User: The target is a cupin type-2 domain-containing protein from leotiomyceta.

Target sequence: MSSGPPPPPNRYITTNSLLGKSTFSSLPPSLVEEADLGGAVQRLVYSSLSSPSLTKSADLEGYKSLLPKPTEYNLVRPDGGPNVWYLDVPPSSSSPMHRTVSIDFVVVVQGQIELELDEGEKRVVKAGDVVVQRSTMHAWHNRSESEWARIVTVIMQCQEVELENGRKLGLEFVG

Starting nanobody, numbered sequentially along the chain: DVQLVESGGGLVQPGGSLRLSCAASESIASILFIAWYRQGPGEQRELVAVILAGGEKWYADSVKGRFTISRDNAKNMVYLLMSNLRPEDTAVYYCNRGWGSPWGQGTQVTVSS

All structures here, and all verdicts on whether binding rises, falls or holds, are computed rather than measured.

Are S30R and K57I together likely to make the binder stickier toward the target?

Model: Yes, it is predicted to be stickier, and this variant becomes the current lead. In CDR1, R30 keeps serine's backbone hydrogen bond with target D36, and also reaches target P70 and hydrogen-bonds to the backbone of target E34. Position 57 in CDR2 only grazes target L171 either way. Elsewhere, binder F33 meets target L37, binder L52 meets target F173, and binder G54 forms a backbone hydrogen bond with target Y73. The contacts change more at 30, but this step cannot separate the edits.

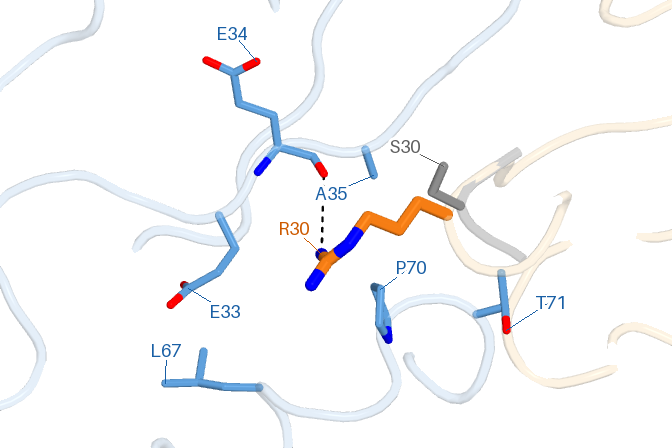
S30R near target E33, E34 and P70, with the old side chain gray, the new one orange and target residues blue. Only one of the repeated predictions is pictured each time, with dashes for its possible hydrogen bonds; some don't hold up in repeat predictions, and the text doesn't count them.

User: I need a binder at least as good as the current lead. Does the variant with L32N and G98Q clear that bar?

Model: No, it is predicted to fall far short. Binder L32 rests against target A35 and Q42 and shares a backbone hydrogen bond with D36, whereas polar N32 only skims that area. In CDR3, Q98 reaches target L37 and P96, where glycine merely brushed G38. Binder F33 and L52 lose their recent gains. Either edit could be responsible, and neither is kept.

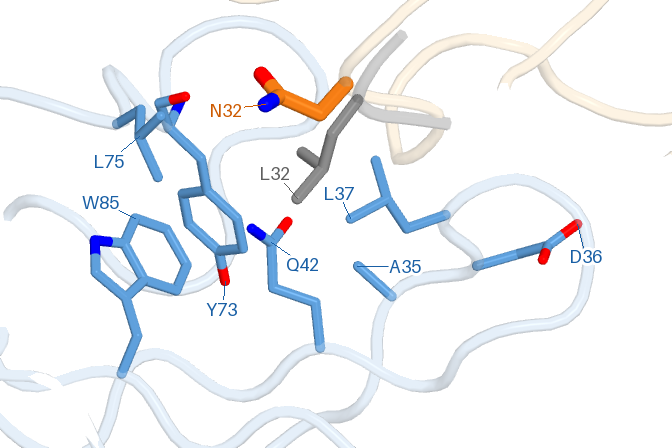
L32N among target A35, D36, L37 and Q42.

User: With F33K, is binding tightened or loosened?

Model: Loosened, by the look of the prediction, so F33 stays. This CDR1 ring touches target L37, P96 and F173, and lysine retains only L37. Losing that nonpolar coverage plausibly explains the drop.

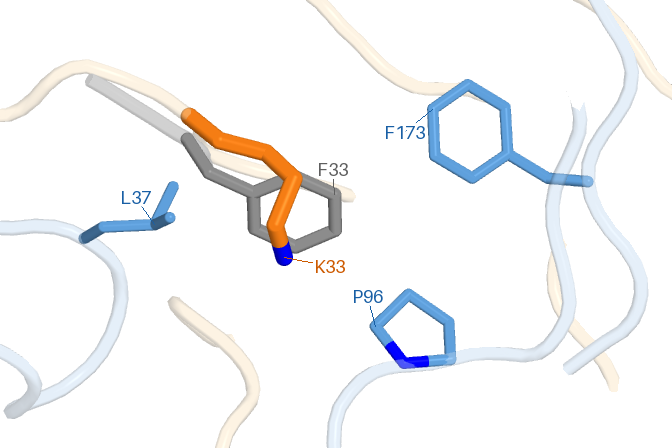
F33K beside target L37, P96 and F173.

User: True or false: the W99N variant would outperform the current lead.

Model: True, it is predicted to outperform it, and W99N is carried forward. In CDR3, tryptophan spreads across target L37, G38, L87, V89 and S93 to S95. Asparagine covers just G38, S93 and S94, hydrogen-bonding to the backbones of G38 and S94. A small amide may suit this glycine- and serine-rich patch. The interface also shifts: binder A53 gains target L75, binder F33 leaves target L37, and binder R97 loses its backbone bond with target G38.

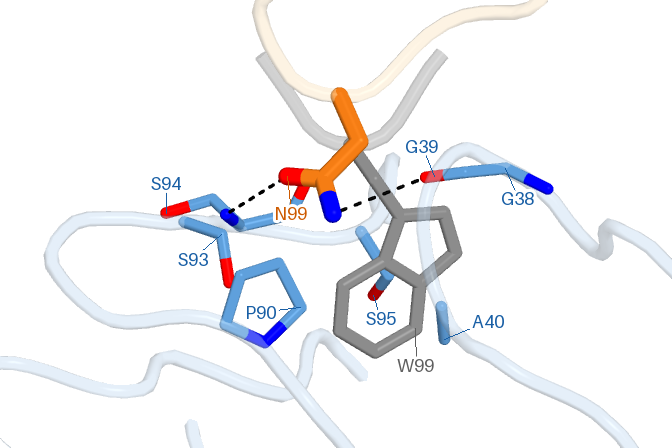
W99N next to target G38, S93 and S94.

User: Does F33R strengthen how the binder holds onto the target?

Model: No, predicted binding stays roughly where it was, and the edit is not kept. In the current lead, F33 touches only target F173. Arginine trades that for target L37 and P96, while binder L52 picks up target L171. The trade appears even, so a positive charge is tolerable here, although lysine fared worse in an earlier lead.

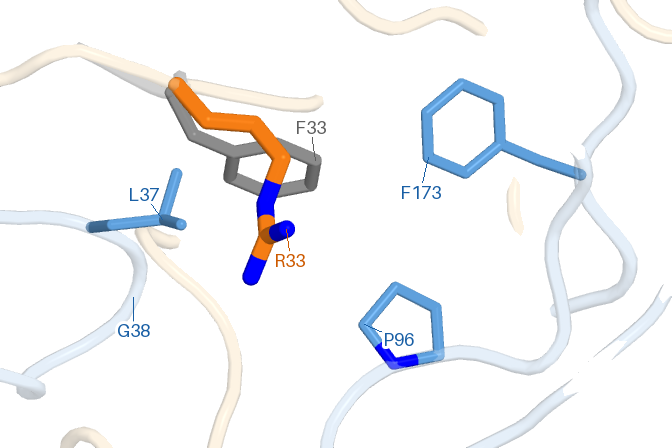
F33R with target L37, P96 and F173.

User: Classify the effect of F33R plus G98L on affinity: enhancing, neutral or detrimental?

Model: Neutral, as computed, so the current lead stands. R33 again exchanges target F173 for L37 and P96, and L98 fills space against target P96 and F173 that glycine does not reach. Binder L47 adds a backbone hydrogen bond with target G175, while binder N99 slips off target S93. The added contacts bring no clear net benefit.

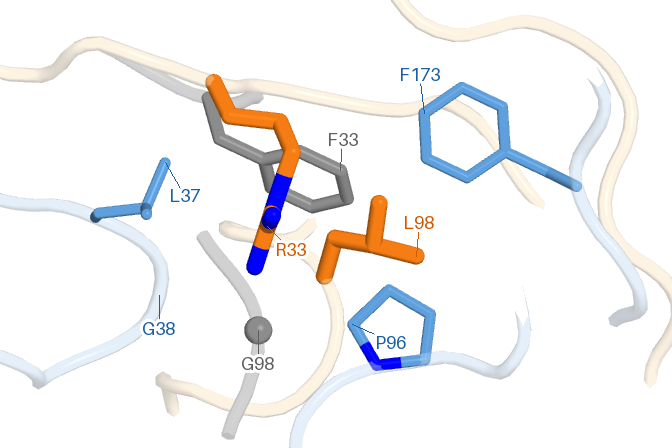
F33R and G98L near target L37, G38, P96 and F173.

User: Is R30Q likely to make the binder stickier?

Model: No, it is expected to be much less sticky, so R30 stays. In the current lead, R30 forms a salt bridge with target E33, hydrogen-bonds to the backbones of E34 and D36, and lies along A35 and P70. Glutamine, shorter and uncharged, only brushes target A35 and D36. This single edit suggests that arginine's reach and charge matter here.

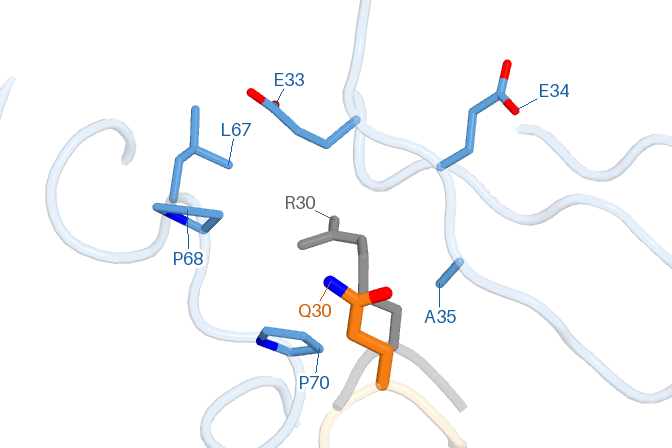
R30Q facing target E33, E34, A35 and P70.

User: Does G98L alone give a binder at least as good as the current lead?

Model: No, it falls far short in the prediction, and G98 is retained. Leucine again meets target P96 and F173, but binder L32 loses its close fit against target D36 and P70, and binder A53 leaves target L75. Since L98 is tolerated alongside R33, it may compete with binder F33 for room near target F173.

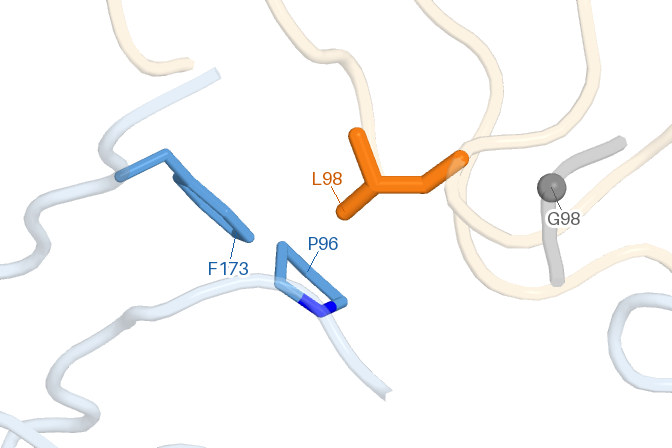
G98L beside target P96 and F173.

User: With L32I and N99Q, is binding tightened or loosened?

Model: Greatly loosened, as modelled, and both edits are dropped. Binder L32 now nestles among target A35, D36, L37, Q42, P70, T71 and L75. Isoleucine, which branches closer to the backbone, keeps the bond with D36 but loses Q42, P70 and T71. Binder Q99, longer than asparagine, loses the hydrogen bonds to target G38 and S94. Both sites suffer, so the blame cannot be assigned to one.

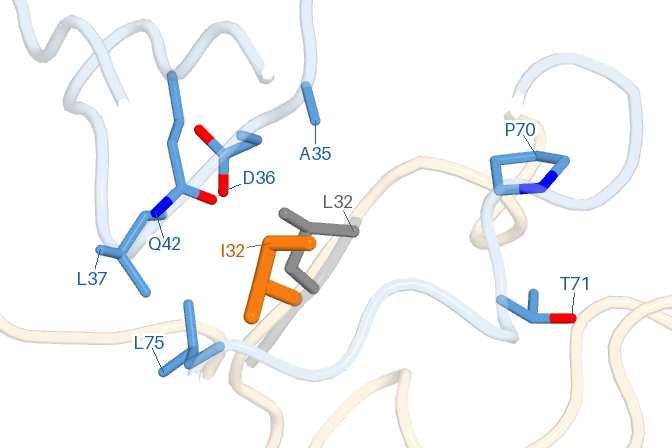
L32I among target A35, D36, Q42, P70 and T71.

User: True or false: the I34L variant would outperform the current lead.

Model: False, the two are predicted to tie, and I34 stays. Neither side chain at this CDR1 position makes lasting contact with the target, which probably explains why a similar hydrophobic residue changes little.

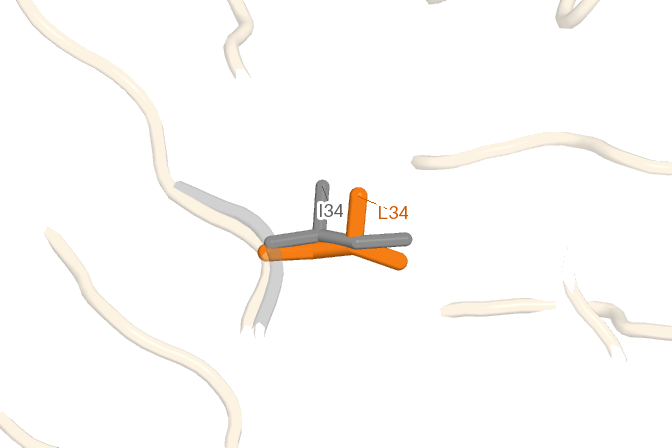
I34L, with no target residue near enough to show.

User: Does L32W strengthen the binder's hold?

Model: No, computed binding gets much weaker, so leucine remains. Tryptophan keeps the backbone bond with target D36, still touches L37 and Q42, and reaches Y73 and W85, but gives up A35, P70, T71 and L75. Binder A53, E56 and R71 also lose contacts. The bulky ring seems a poor fit for the space leucine fills.

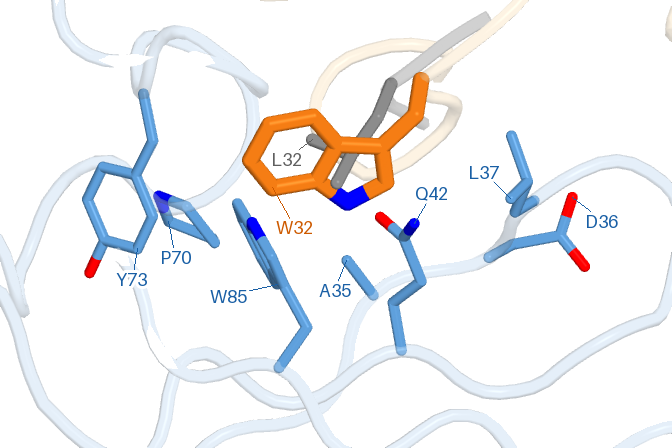
L32W near target L37, Q42, Y73 and W85.

User: Is the effect of I57M on affinity enhancing, neutral or detrimental?

Model: Neutral in the prediction, so I57 stays. Both side chains only graze target L171, suggesting a peripheral position. Binder L52 gains contact with target L75 and L171, without a clear benefit.

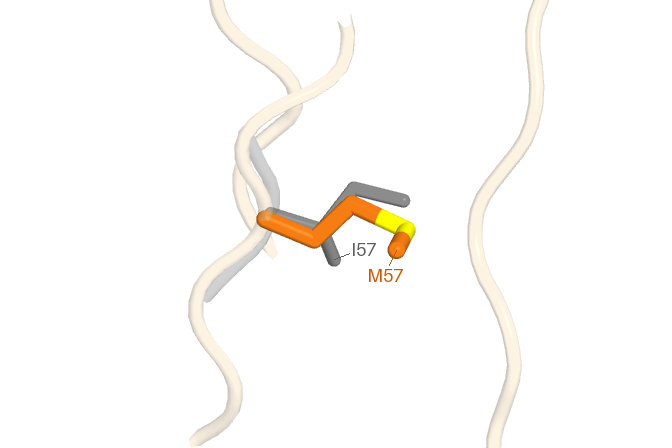
I57M, with no target residue close enough to be drawn.

User: Is A53S likely to make the binder stickier?

Model: No, predicted binding is about unchanged, and A53 is retained. In CDR2, alanine sits against target T71 and L75. Serine keeps T71 and replaces the L75 contact with a hydrogen bond to the backbone of target Y73. The polar gain may offset the nonpolar loss.

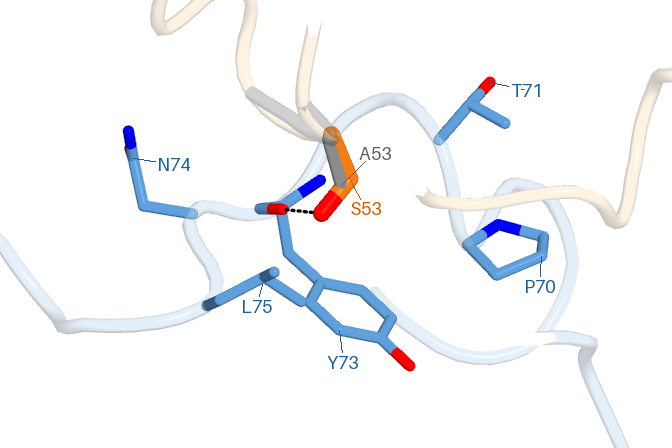
A53S beside target T71, Y73 and L75.

User: I need at least a match for the current lead. Does S101G clear that bar?

Model: Yes, and it is predicted to surpass it, so S101G joins the current lead. Neither residue at this CDR3 position touches the target steadily. Binder L52 gains target L75, while binder N99 loses its contact with target S93 and its hydrogen bond to S94. These contacts do not readily explain the gain, though glycine might let the loop settle differently.

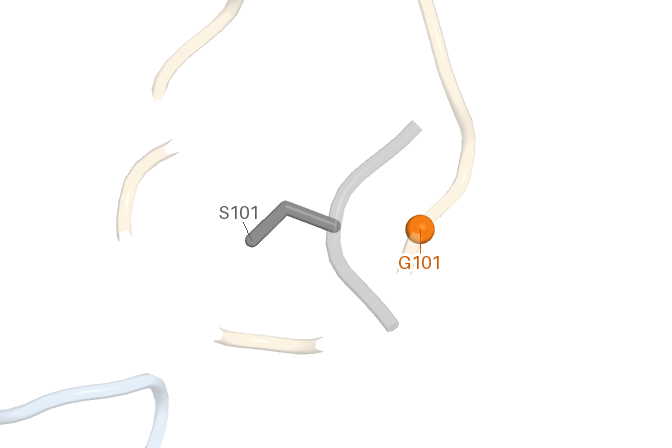
S101G, with no target residue within drawing range.

User: With V50M, is binding tightened or loosened?

Model: Loosened a great deal, going by the prediction, so V50 stays. Both residues touch target F173 from CDR2, but with methionine, binder L32 loses target L37 and L75, and binder L52 also loses L75. The longer side chain may prop the surfaces apart.

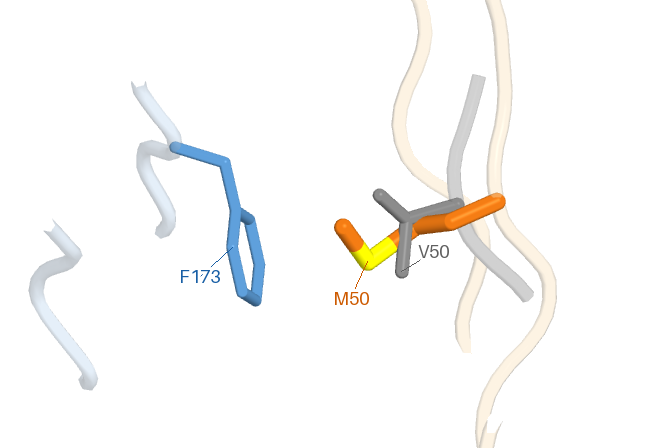
V50M next to target F173.

User: True or false: the L32P variant would outperform the current lead.

Model: False, it is predicted to underperform badly and is discarded. The binder can no longer be placed reliably on the target, so there are no new contacts to read. Proline lacks a backbone NH and restricts the loop, which could disrupt both the bond with target D36 and the snug fit leucine provides.

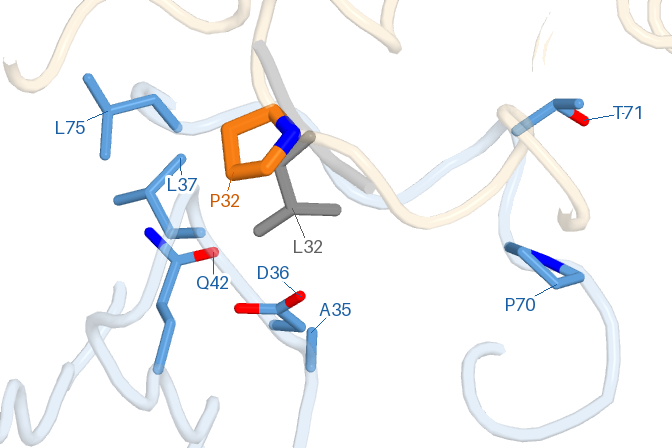
L32P with target A35, D36, L37 and L75.

User: Does L52K strengthen how the binder holds onto the target?

Model: No, modelled binding gets much weaker, and L52 is kept. This CDR2 leucine spans target L75, L171 and F173, while lysine barely reaches F173. Binder L32 and A53 also lose target L75. A charged tip is probably unwelcome on this hydrophobic patch.

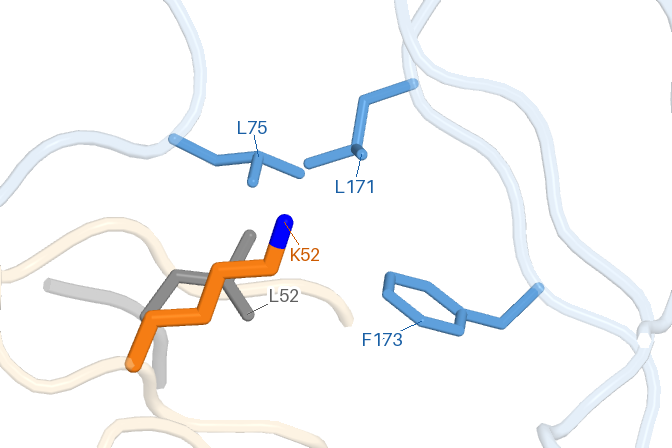
L52K facing target L75, L171 and F173.

User: Which design is best overall, and what does this target want from a binder?

Model: The best carries S30R, K57I, W99N and S101G, and is predicted to bind far better than the start, with a confidently modelled interface.

Its sequence is: DVQLVESGGGLVQPGGSLRLSCAASESIARILFIAWYRQGPGEQRELVAVILAGGEIWYADSVKGRFTISRDNAKNMVYLLMSNLRPEDTAVYYCNRGNGGPWGQGTQVTVSS

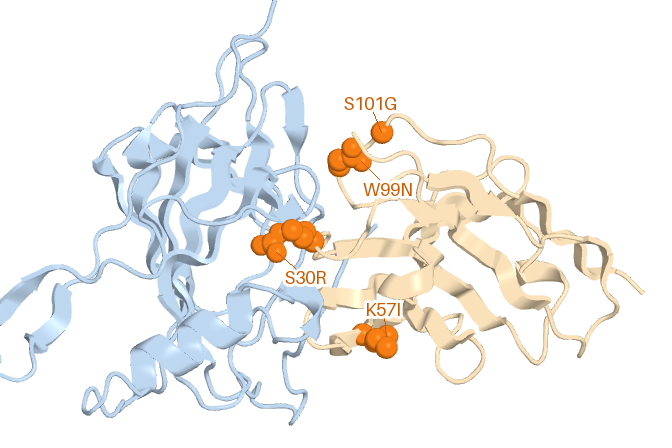
The whole final complex, with the target pale blue, the binder pale orange and side chains that differ from the start as orange spheres.

In CDR1, the predictions favor a long, positive arginine at 30, reaching target E33 and E34, and leucine at 32, fitted between the target's A35 to L37 stretch and P70, T71 and L75. Both also pair their backbones with target D36, which forms a salt bridge with binder R97.

They also favor hydrophobic cover around target F173, supplied by binder F33, L47, a compact V50, L52 and W58, though L47 and W58, like R97, are never varied. In CDR3, asparagine is preferred to tryptophan at 99 and glycine to serine at 101, although neither is a steady contact in the final model. Binder positions 34, 53 and 57 tolerate the conservative swaps tried, and 33 accepts arginine.

The predictions argue against glutamine at binder position 30, tryptophan or proline at 32, lysine at 33 or 52, methionine at 50, and leucine at 98 while F33 is present. Asparagine or isoleucine at 32 and glutamine at 98 or 99 are suspect too, but appear only in paired edits.